The target is a ferredoxin family protein from Burkholderiales, or possibly one domain of it. The binder is a nanobody of 113 residues, numbered sequentially along its chain rather than by an antibody scheme.

Target sequence: MAYVVTSACINCKHSTCVEVCPTDSFHEGPNMLVIHPEDCIDCAICVPECPERAIFAADEVPPAERESIERNAELADRWPSIMKRSAPMNGYETWRNVGPRWHVLLDYED

Starting binder: DVQLVESGGGLVQPGGSLRLSCAASESIFSKYAMAWYRQGPGEQRELVAVIDSEEEPAYADSVKGRFTISRDNAKNMVYLLMSNLRPEDTAVYYCNRITSAPWGQGTQVTVSS

Folding the sequences together gives this model.
């Protein structure tokens, strides 16, 4: 069962999880990271690295974040891979514990 | 050592247009993705649009098709062309790079009949 990034990552993108992924399964959007489900080997090493606790096993995703399963699969096919950590997003502190926030997700234009 | 000056806001009727401008210091602008944010009364500052250093834009769903972000790398300027404005677009608009930097004063946009 793959791991997924929930909306707790949106507007935060600490990217600390990226450097520990052995298969480089993370992909980067404008204000979120996602995991490619077909590249994930279920090692769970990324889970404790996220300061926002945004990463879950797909079968352990909170009910309010179930949309993350489909979102990760779709977006990972479209967004470029990321292998090196960067800085967190400006203002990430104000988004902690805000709850599900898929409505503020940005995406590139086609 | 970082300066951001937003301008171009004002009062406009629904359906109207405004063009916001942001002048940024080279240290905040060069090589960074730049963004427009907005903050309505009693709300969090939220990301509206991003433009990377290669000028590829991204938008929040609520503004897609109505707003256009652009940048002039020679002048260290970022712009937001806002069209078909709605009352819910009323906010203070801020420009900044996507990663941590001090905020400017913002520019007020008010959409009201």
């Amino acid at each position: 069962m793959a791991y997924v990034v929930t909306s707790a990552c949106i507007n935060c993108k600490h990217s600390t999880c990226v450097e520990v992924c052995p298969t480089d399964s993370f992909h980067e959007g404008p204000n979120m990271l996602v995991i490619h489900p077909e590249d994930c080997i279920d090692c769970a090493i990324c889970v404790p690295e996220c300061p926002e606790r945004a990463i879950f096993a797909a079968d352990e995703v909170p009910p309010a974040e179930r949309e993350s399963i489909e979102r990760n699969a779709e977006l990972a096919d479209r967004w470029p891979s990321i292998m090196k950590r960067s800085a967190p997003m400006n203002g990430y502190e104000t988004w902690r514990n805000v709850g599900p926030r898929w409505h503020v997700l940005l995406d590139y234009e086609d | 050592d970082v300066q951001l000056v937003e301008s171009g806001g004002g009062l406009v009727q629904p359906g109207g247009s405004l063009r916001l401008s942001c002048a940024a210091s080279e240290s905040i602008f060069s090589k960074y993705a730049m963004a427009w944010y907005r903050q309505g009364p009693g709300e969090q500052r939220e990301l509206v649009a991003v433009i990377d250093s290669e000028e590829e834009p991204a938008y929040a769903d609520s503004v897609k098709g109505r707003f256009t972000i652009s940048r002039d790398n020679a002048k260290n300027m970022v712009y937001l062309l806002m069209s078909n404005l709605r009352p819910e677009d009323t906010a203070v608009y801020y420009c900044n790079r996507i990663t941590s930097a001090p905020w400017g004063q913002g520019t007020q946009v008010t959409v009201s009949s």

The site is mostly loops. The target's P30, N31 and acidic tail, L106 to E109, face the binder's CDR2 and nearby framework. The target's A87 to N90 meet CDR3, and its helical T94 and W95 meet framework residues.

All structures and binding outcomes here come from computer prediction, not measurement. Each mutant changes the binder and is compared with the incumbent, the best design so far.

Is a colleague right to expect weaker binding from A58->S, which replaces a CDR2 alanine resting against the target's P30 and Y108? Yes, predicted binding is far weaker, and the starting design stays. No reliable pose emerges. A hydroxyl may be poorly tolerated between these largely nonpolar rings.

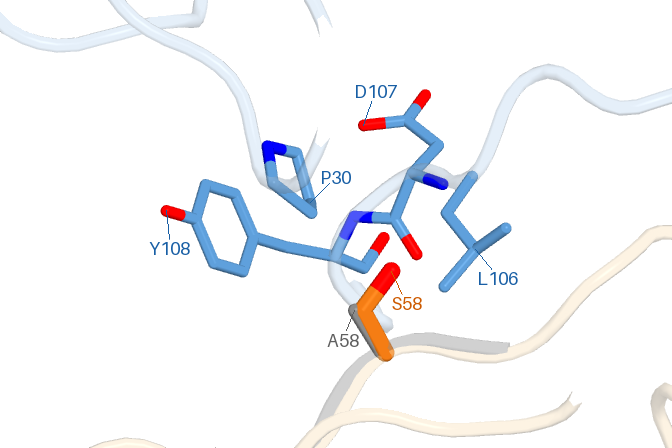
A58->S overlaid on the earlier pose near target P30, L106, D107 and Y108, with the old side chain gray, the new one orange and target residues blue. In every panel, a dashed line is a polar contact in that particular model; the text follows the consensus of the predictions, so the two can differ.

What do A58->L, N96->M and T99->E together do to complex formation? A58 sits against target P30 and Y108, while in CDR3, N96 grazes target N90 and T99 touches A87 and hydrogen-bonds to N90 through its backbone. Complex formation is predicted to be strongly disfavoured. The mutant finds no convincing placement. Leucine may be too bulky, but the three changes cannot be separated.

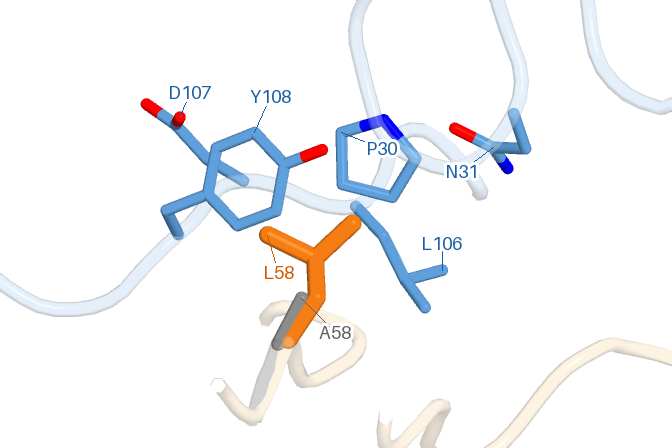
A58->L overlaid on the earlier pose, beside target P30, N31 and L106 to Y108.

How does P57->T stack up against the incumbent, given that this CDR2 proline only brushes target Y108 and E109? It is predicted to come out ahead and becomes the incumbent. T57 forms a backbone-to-backbone hydrogen bond with target E109, and A58 now also touches L106, although the bonds from binder Y59 to D107 and T99 to N90 disappear. Threonine has the backbone NH that proline lacks and favours extended chains, which probably helps it pair with the tail.

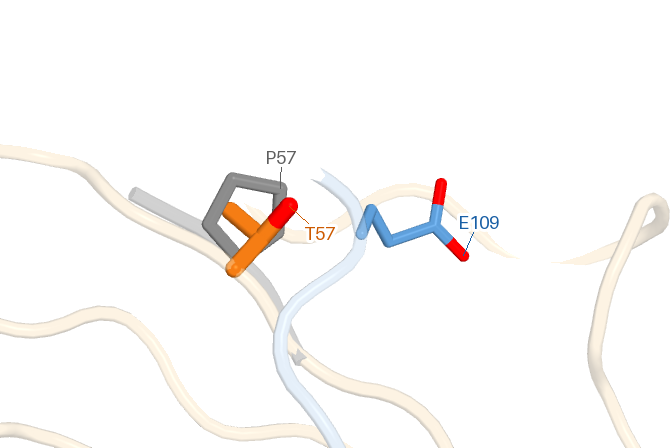
P57->T beside target E109.

Does S100->D do anything to binding, when this CDR3 serine hydrogen-bonds to target N90 through its backbone? Not really: the prediction is about level, and serine stays. D100 makes the same bond, as might be expected when the side chain takes no part in it.

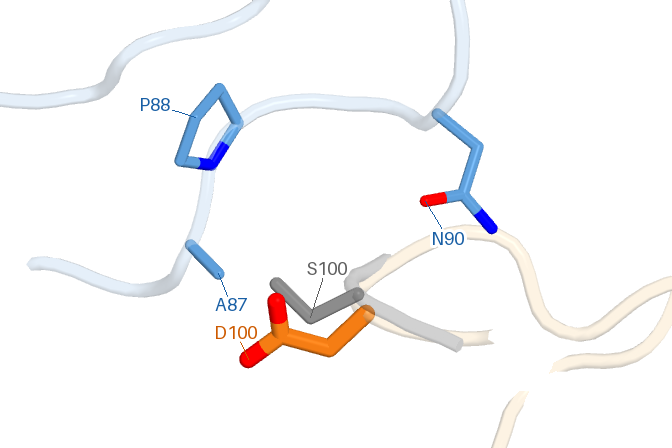
S100->D near target A87, P88 and N90.

Would you agree that combining D52->G, A58->G and I98->A should weaken binding? D52 in CDR2 grazes target Y108, A58 nestles against P30, L106 and Y108, and I98 in CDR3 leans on M89 while pairing backbones with N90. The prediction agrees, by a wide margin, and no dependable pose remains. Trimming these side chains plausibly removes packing and loosens CDR2, though no single change can be blamed.

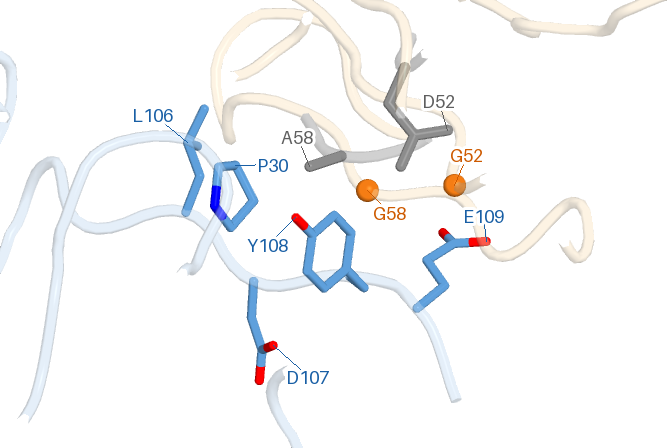
A58->G and D52->G with target P30 and L106 to E109.

What would you forecast for E56->W, Y59->W and R97->K together? In CDR2, E56 lies against target Y108 and Y59 against E109, while the backbone of R97 in CDR3 bonds to N90. Complex formation is predicted to suffer greatly, and the arrangement is too uncertain to read contacts from. Two tryptophans might crowd the target's tail, but that is a guess.

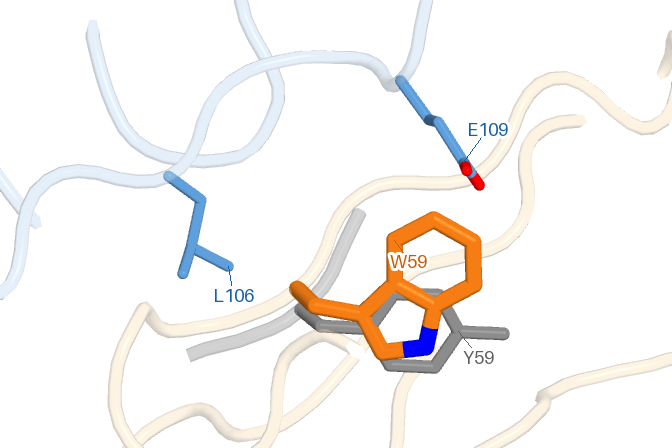
Y59->W with target L106 and E109.

Where does a mutant with E56->N, A58->Y and S100->T stand? E56 contacts target Y108, A58 contacts P30, L106 and Y108, and the S100 backbone bonds to N90. It falls far behind the incumbent in predicted binding, without a settled pose. Tyrosine seems too large for the space alanine fills, though the other changes may contribute.

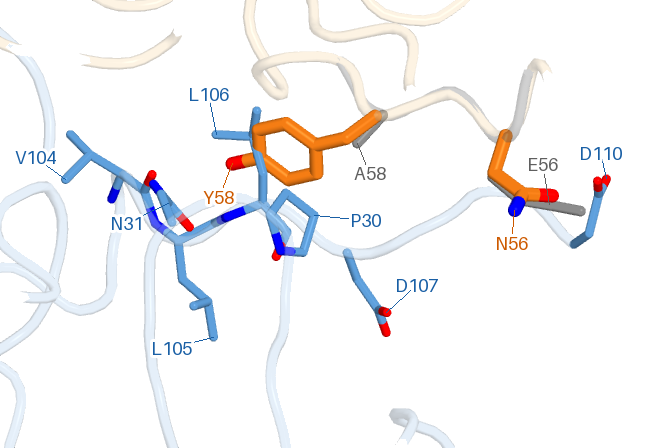
A58->Y and E56->N overlaid on the earlier pose, near target P30, N31, V104 to D107 and D110.

Does D52->Y matter at all, when the aspartate makes only glancing contact with target Y108? Yes, it is predicted to weaken binding sharply, and the binder cannot be placed with confidence. So light a contact hardly explains this. The aspartate may support the shape of CDR2, or the ring may not fit.

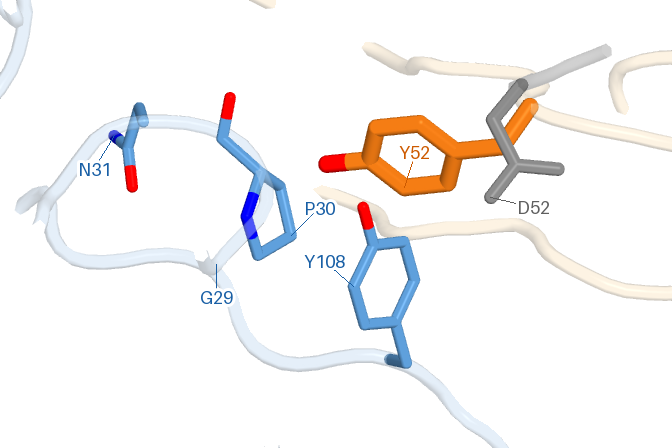
D52->Y overlaid on the earlier pose, near target G29, P30, N31 and Y108.

Is a colleague justified in thinking that E56->R, R97->N and I98->V together bind more poorly? E56 rests on target Y108, the R97 backbone bonds to N90, and I98 packs against M89 and pairs backbones with N90. No, predicted binding is stronger, and this mutant takes over as the incumbent. R56 still lies on Y108, V98 keeps the isoleucine's contacts, and N97 has no lasting contact. Elsewhere, binder V50 gains packing with target P30, and N96 a hydrogen bond to N90. Arginine may suit an aromatic ring in an acidic tail better than glutamate does, but the credit belongs to the set.

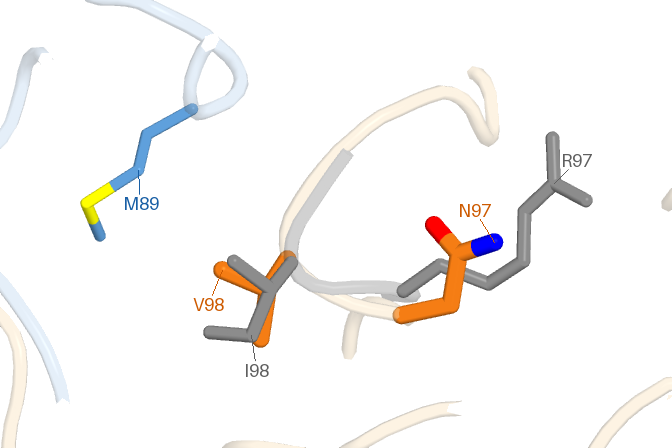
I98->V and R97->N with target M89.

What does S100->D do to complex formation in this background, where the serine only skims target N90? Complex formation is predicted to be favoured, and D100 is carried forward. It too only skims N90, so contacts do not explain the gain. The same change was neutral earlier, which suggests that its effect depends on the surrounding residues.

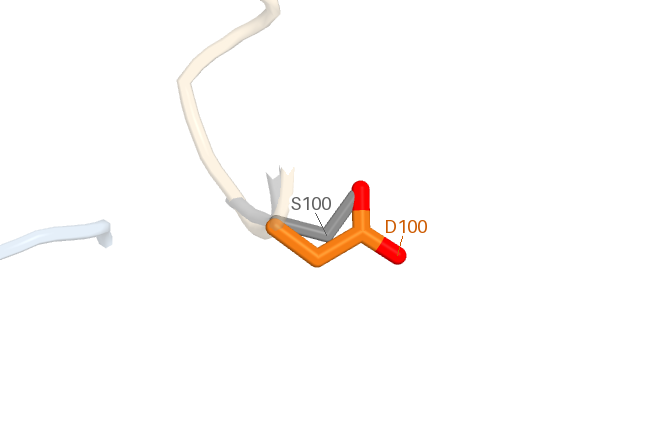
S100->D, with no target residue close enough to draw.

How does E55->G compare with the incumbent, given that this CDR2 glutamate has no persistent contact with the target? The two are roughly level in the prediction, and E55 stays. Glycine makes no steady contact either, so the side chain probably contributes little.

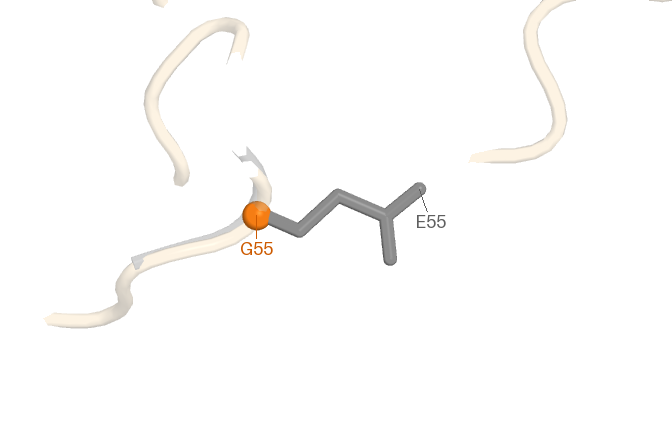
E55->G, with no target residue within drawing range.

Does A101->G have any effect, at a CDR3 position whose backbone hydrogen-bonds to target N90? Yes, it weakens predicted binding. G101 keeps that bond, but binder N96 and W103 lose theirs to N90. The more flexible glycine may unsettle the loop that arranges these partners.

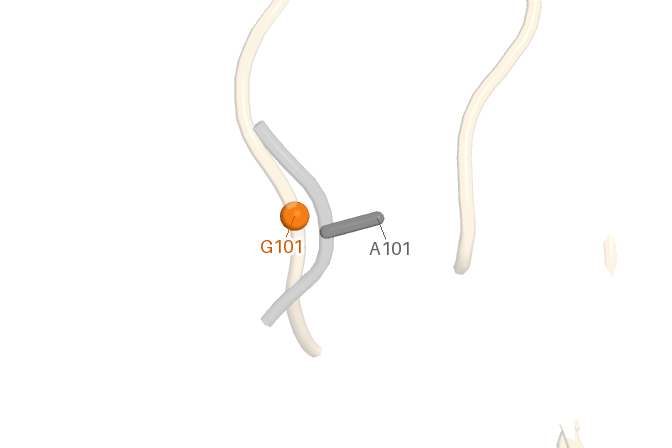
A101->G, with no target residue near enough to show.

Should we believe that A101->H, replacing the same alanine with its backbone bond to target N90, binds less well? Yes, much less well by prediction. The bond survives, binder T99 gains contact with target P88, and the D100 backbone bonds to N90, but W103 loses its hydrogen bond to N90. Both substitutions at 101 cost that bond, suggesting that alanine holds the loop in a shape that neither a smaller nor a bulkier residue preserves.

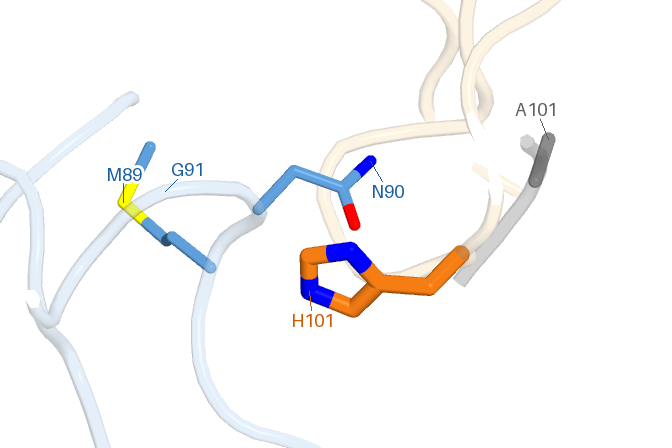
A101->H beside target M89, N90 and G91.

What outcome would you expect from A58->S, T99->E and D100->G together? A58 is tucked against target P30, L106 and Y108, T99 touches A87, and D100 grazes N90. Complex formation is predicted to be heavily disfavoured, with no trustworthy pose. A58->S was very damaging alone in the starting design and could suffice here, so little can be said about the other two changes.

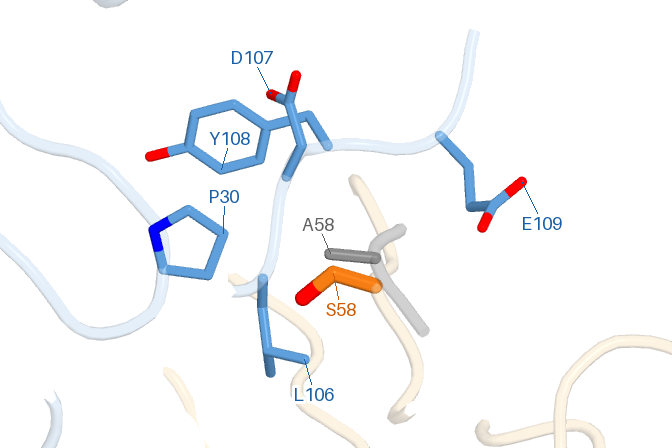
A58->S with target P30 and L106 to E109.

How does E54->D measure up, at a CDR2 position that makes no steady contact with the target? It is predicted to be about even with the incumbent, which is retained. The aspartate also stays clear of the target, and shortening a side chain there while keeping its charge apparently matters little.

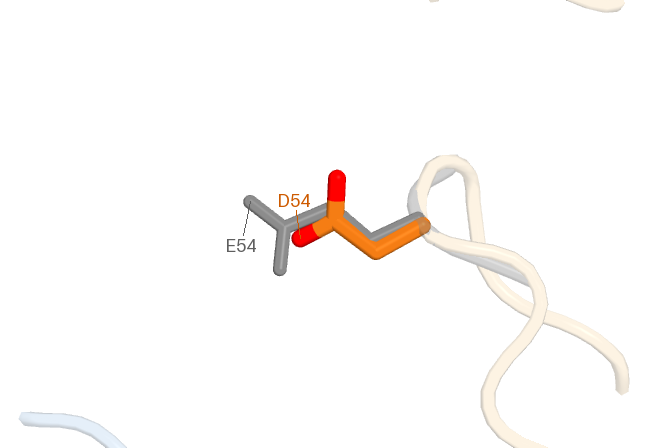
E54->D, with no target residue close enough to appear.

Does D52->N make a difference, given how lightly the aspartate touches target Y108? Yes, predicted binding weakens, even though N52 now packs against Y108. The contacts do not account for the loss. Since asparagine is nearly the same size and tyrosine also fared badly, the carboxylate itself may matter, perhaps in organizing CDR2.

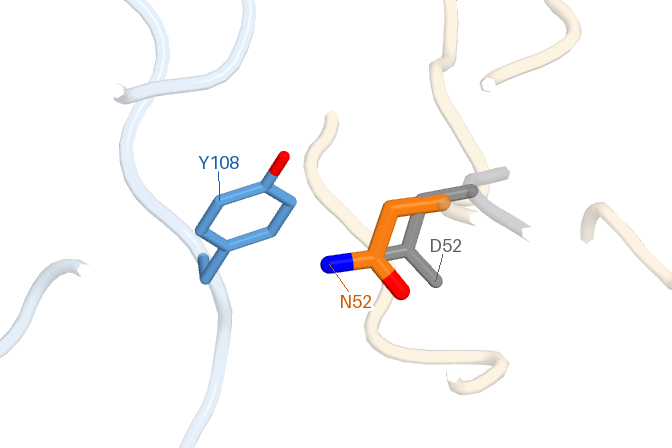
D52->N beside target Y108.

Is it true that Y59->W, replacing the tyrosine that lies against target E109, binds more poorly than the incumbent? According to the prediction, yes. W59 still rests on E109, but binder V50 loses its contact with target P30. The larger ring may shift how CDR2 sits. This loss on its own could explain part of the decline in the earlier mutant that included it.

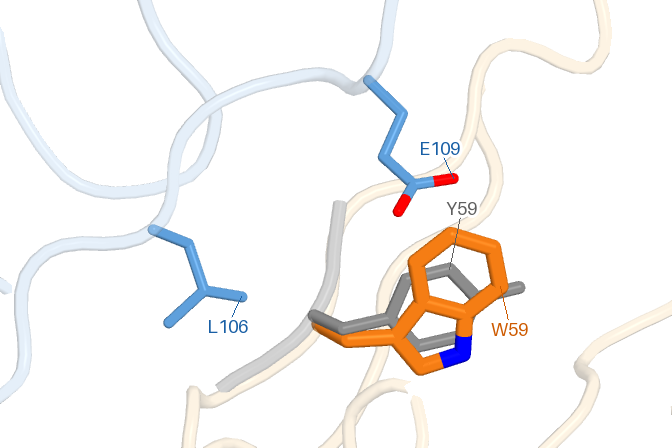
Y59->W alongside target L106 and E109.

What happens to complex formation with A58->N, at the alanine enclosed by target P30, L106 and Y108? It is predicted to be strongly disfavoured, and no credible pose is found. Asparagine is both larger and more polar, and the likely reading is that this snug, nonpolar spot suits a methyl group.

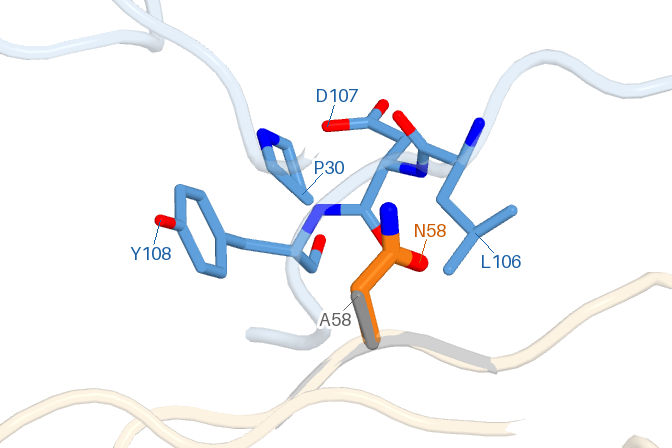
A58->N overlaid on the earlier pose, near target P30 and L106 to Y108.

How does the combination of D52->N, R56->H and D100->S rank? D52 brushes target Y108, R56 lies against it, and D100 skims N90. It lands far behind the incumbent in predicted binding, and its pose is unresolved. D52->N was harmful alone and D100->S undoes an earlier gain, so the effect of histidine cannot be judged.

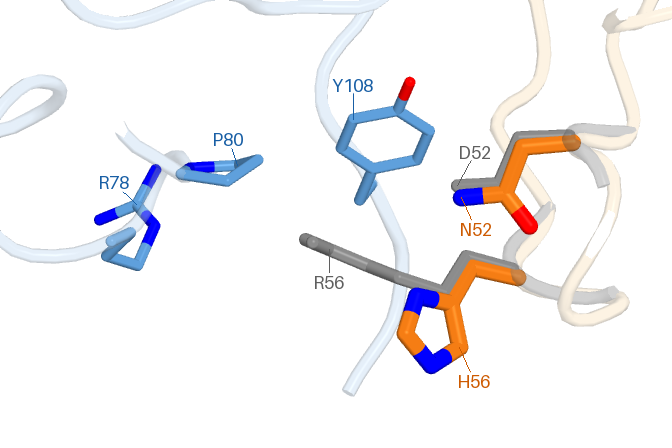
R56->H and D52->N overlaid on the earlier pose, near target R78, P80 and Y108.

The best design overall carries E56->R, P57->T, R97->N, I98->V and S100->D. Its predicted binding is far better than that of the start, and its modelled interface is moderately confident.

Final binder: DVQLVESGGGLVQPGGSLRLSCAASESIFSKYAMAWYRQGPGEQRELVAVIDSEERTAYADSVKGRFTISRDNAKNMVYLLMSNLRPEDTAVYYCNNVTDAPWGQGTQVTVSS

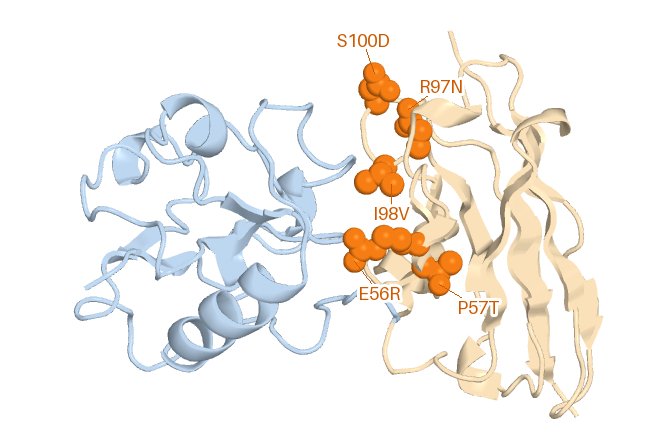
The whole final complex, with the target pale blue, the binder pale orange and side chains that differ from the start as orange spheres.

Against the target's P30, L106 and Y108, the predictions favor alanine at binder position 58. Every mutant that replaces it fares far worse, although only serine and asparagine were tried alone. Along the tail they favor threonine over proline at 57, where backbone pairing and a further hydrogen bond engage target E109, and tyrosine over tryptophan at 59. Arginine at 56 lies on target Y108, but its benefit is not isolated. Aspartate at 52 is worth keeping despite its faint contact.

At the target's N90, the predictions favor a CDR3 that preserves hydrogen bonds from binder N96, W103 and the backbones of V98 and A101. That calls for alanine rather than glycine or histidine at 101. A branched nonpolar residue at 98 covers target M89, T99 touches A87, and aspartate at 100 helps in the later background. Binder Q44 engages target T94 and W95, L47 meets N31 and L106, and V50 meets P30, though none of these was varied.

Binder positions 54 and 55 tolerate the changes tried. The main things to avoid are polarity or a different size at 58, bulkier rings at 59, loss of the aspartate at 52, and changes that disturb the loop around target N90, even when they add contacts.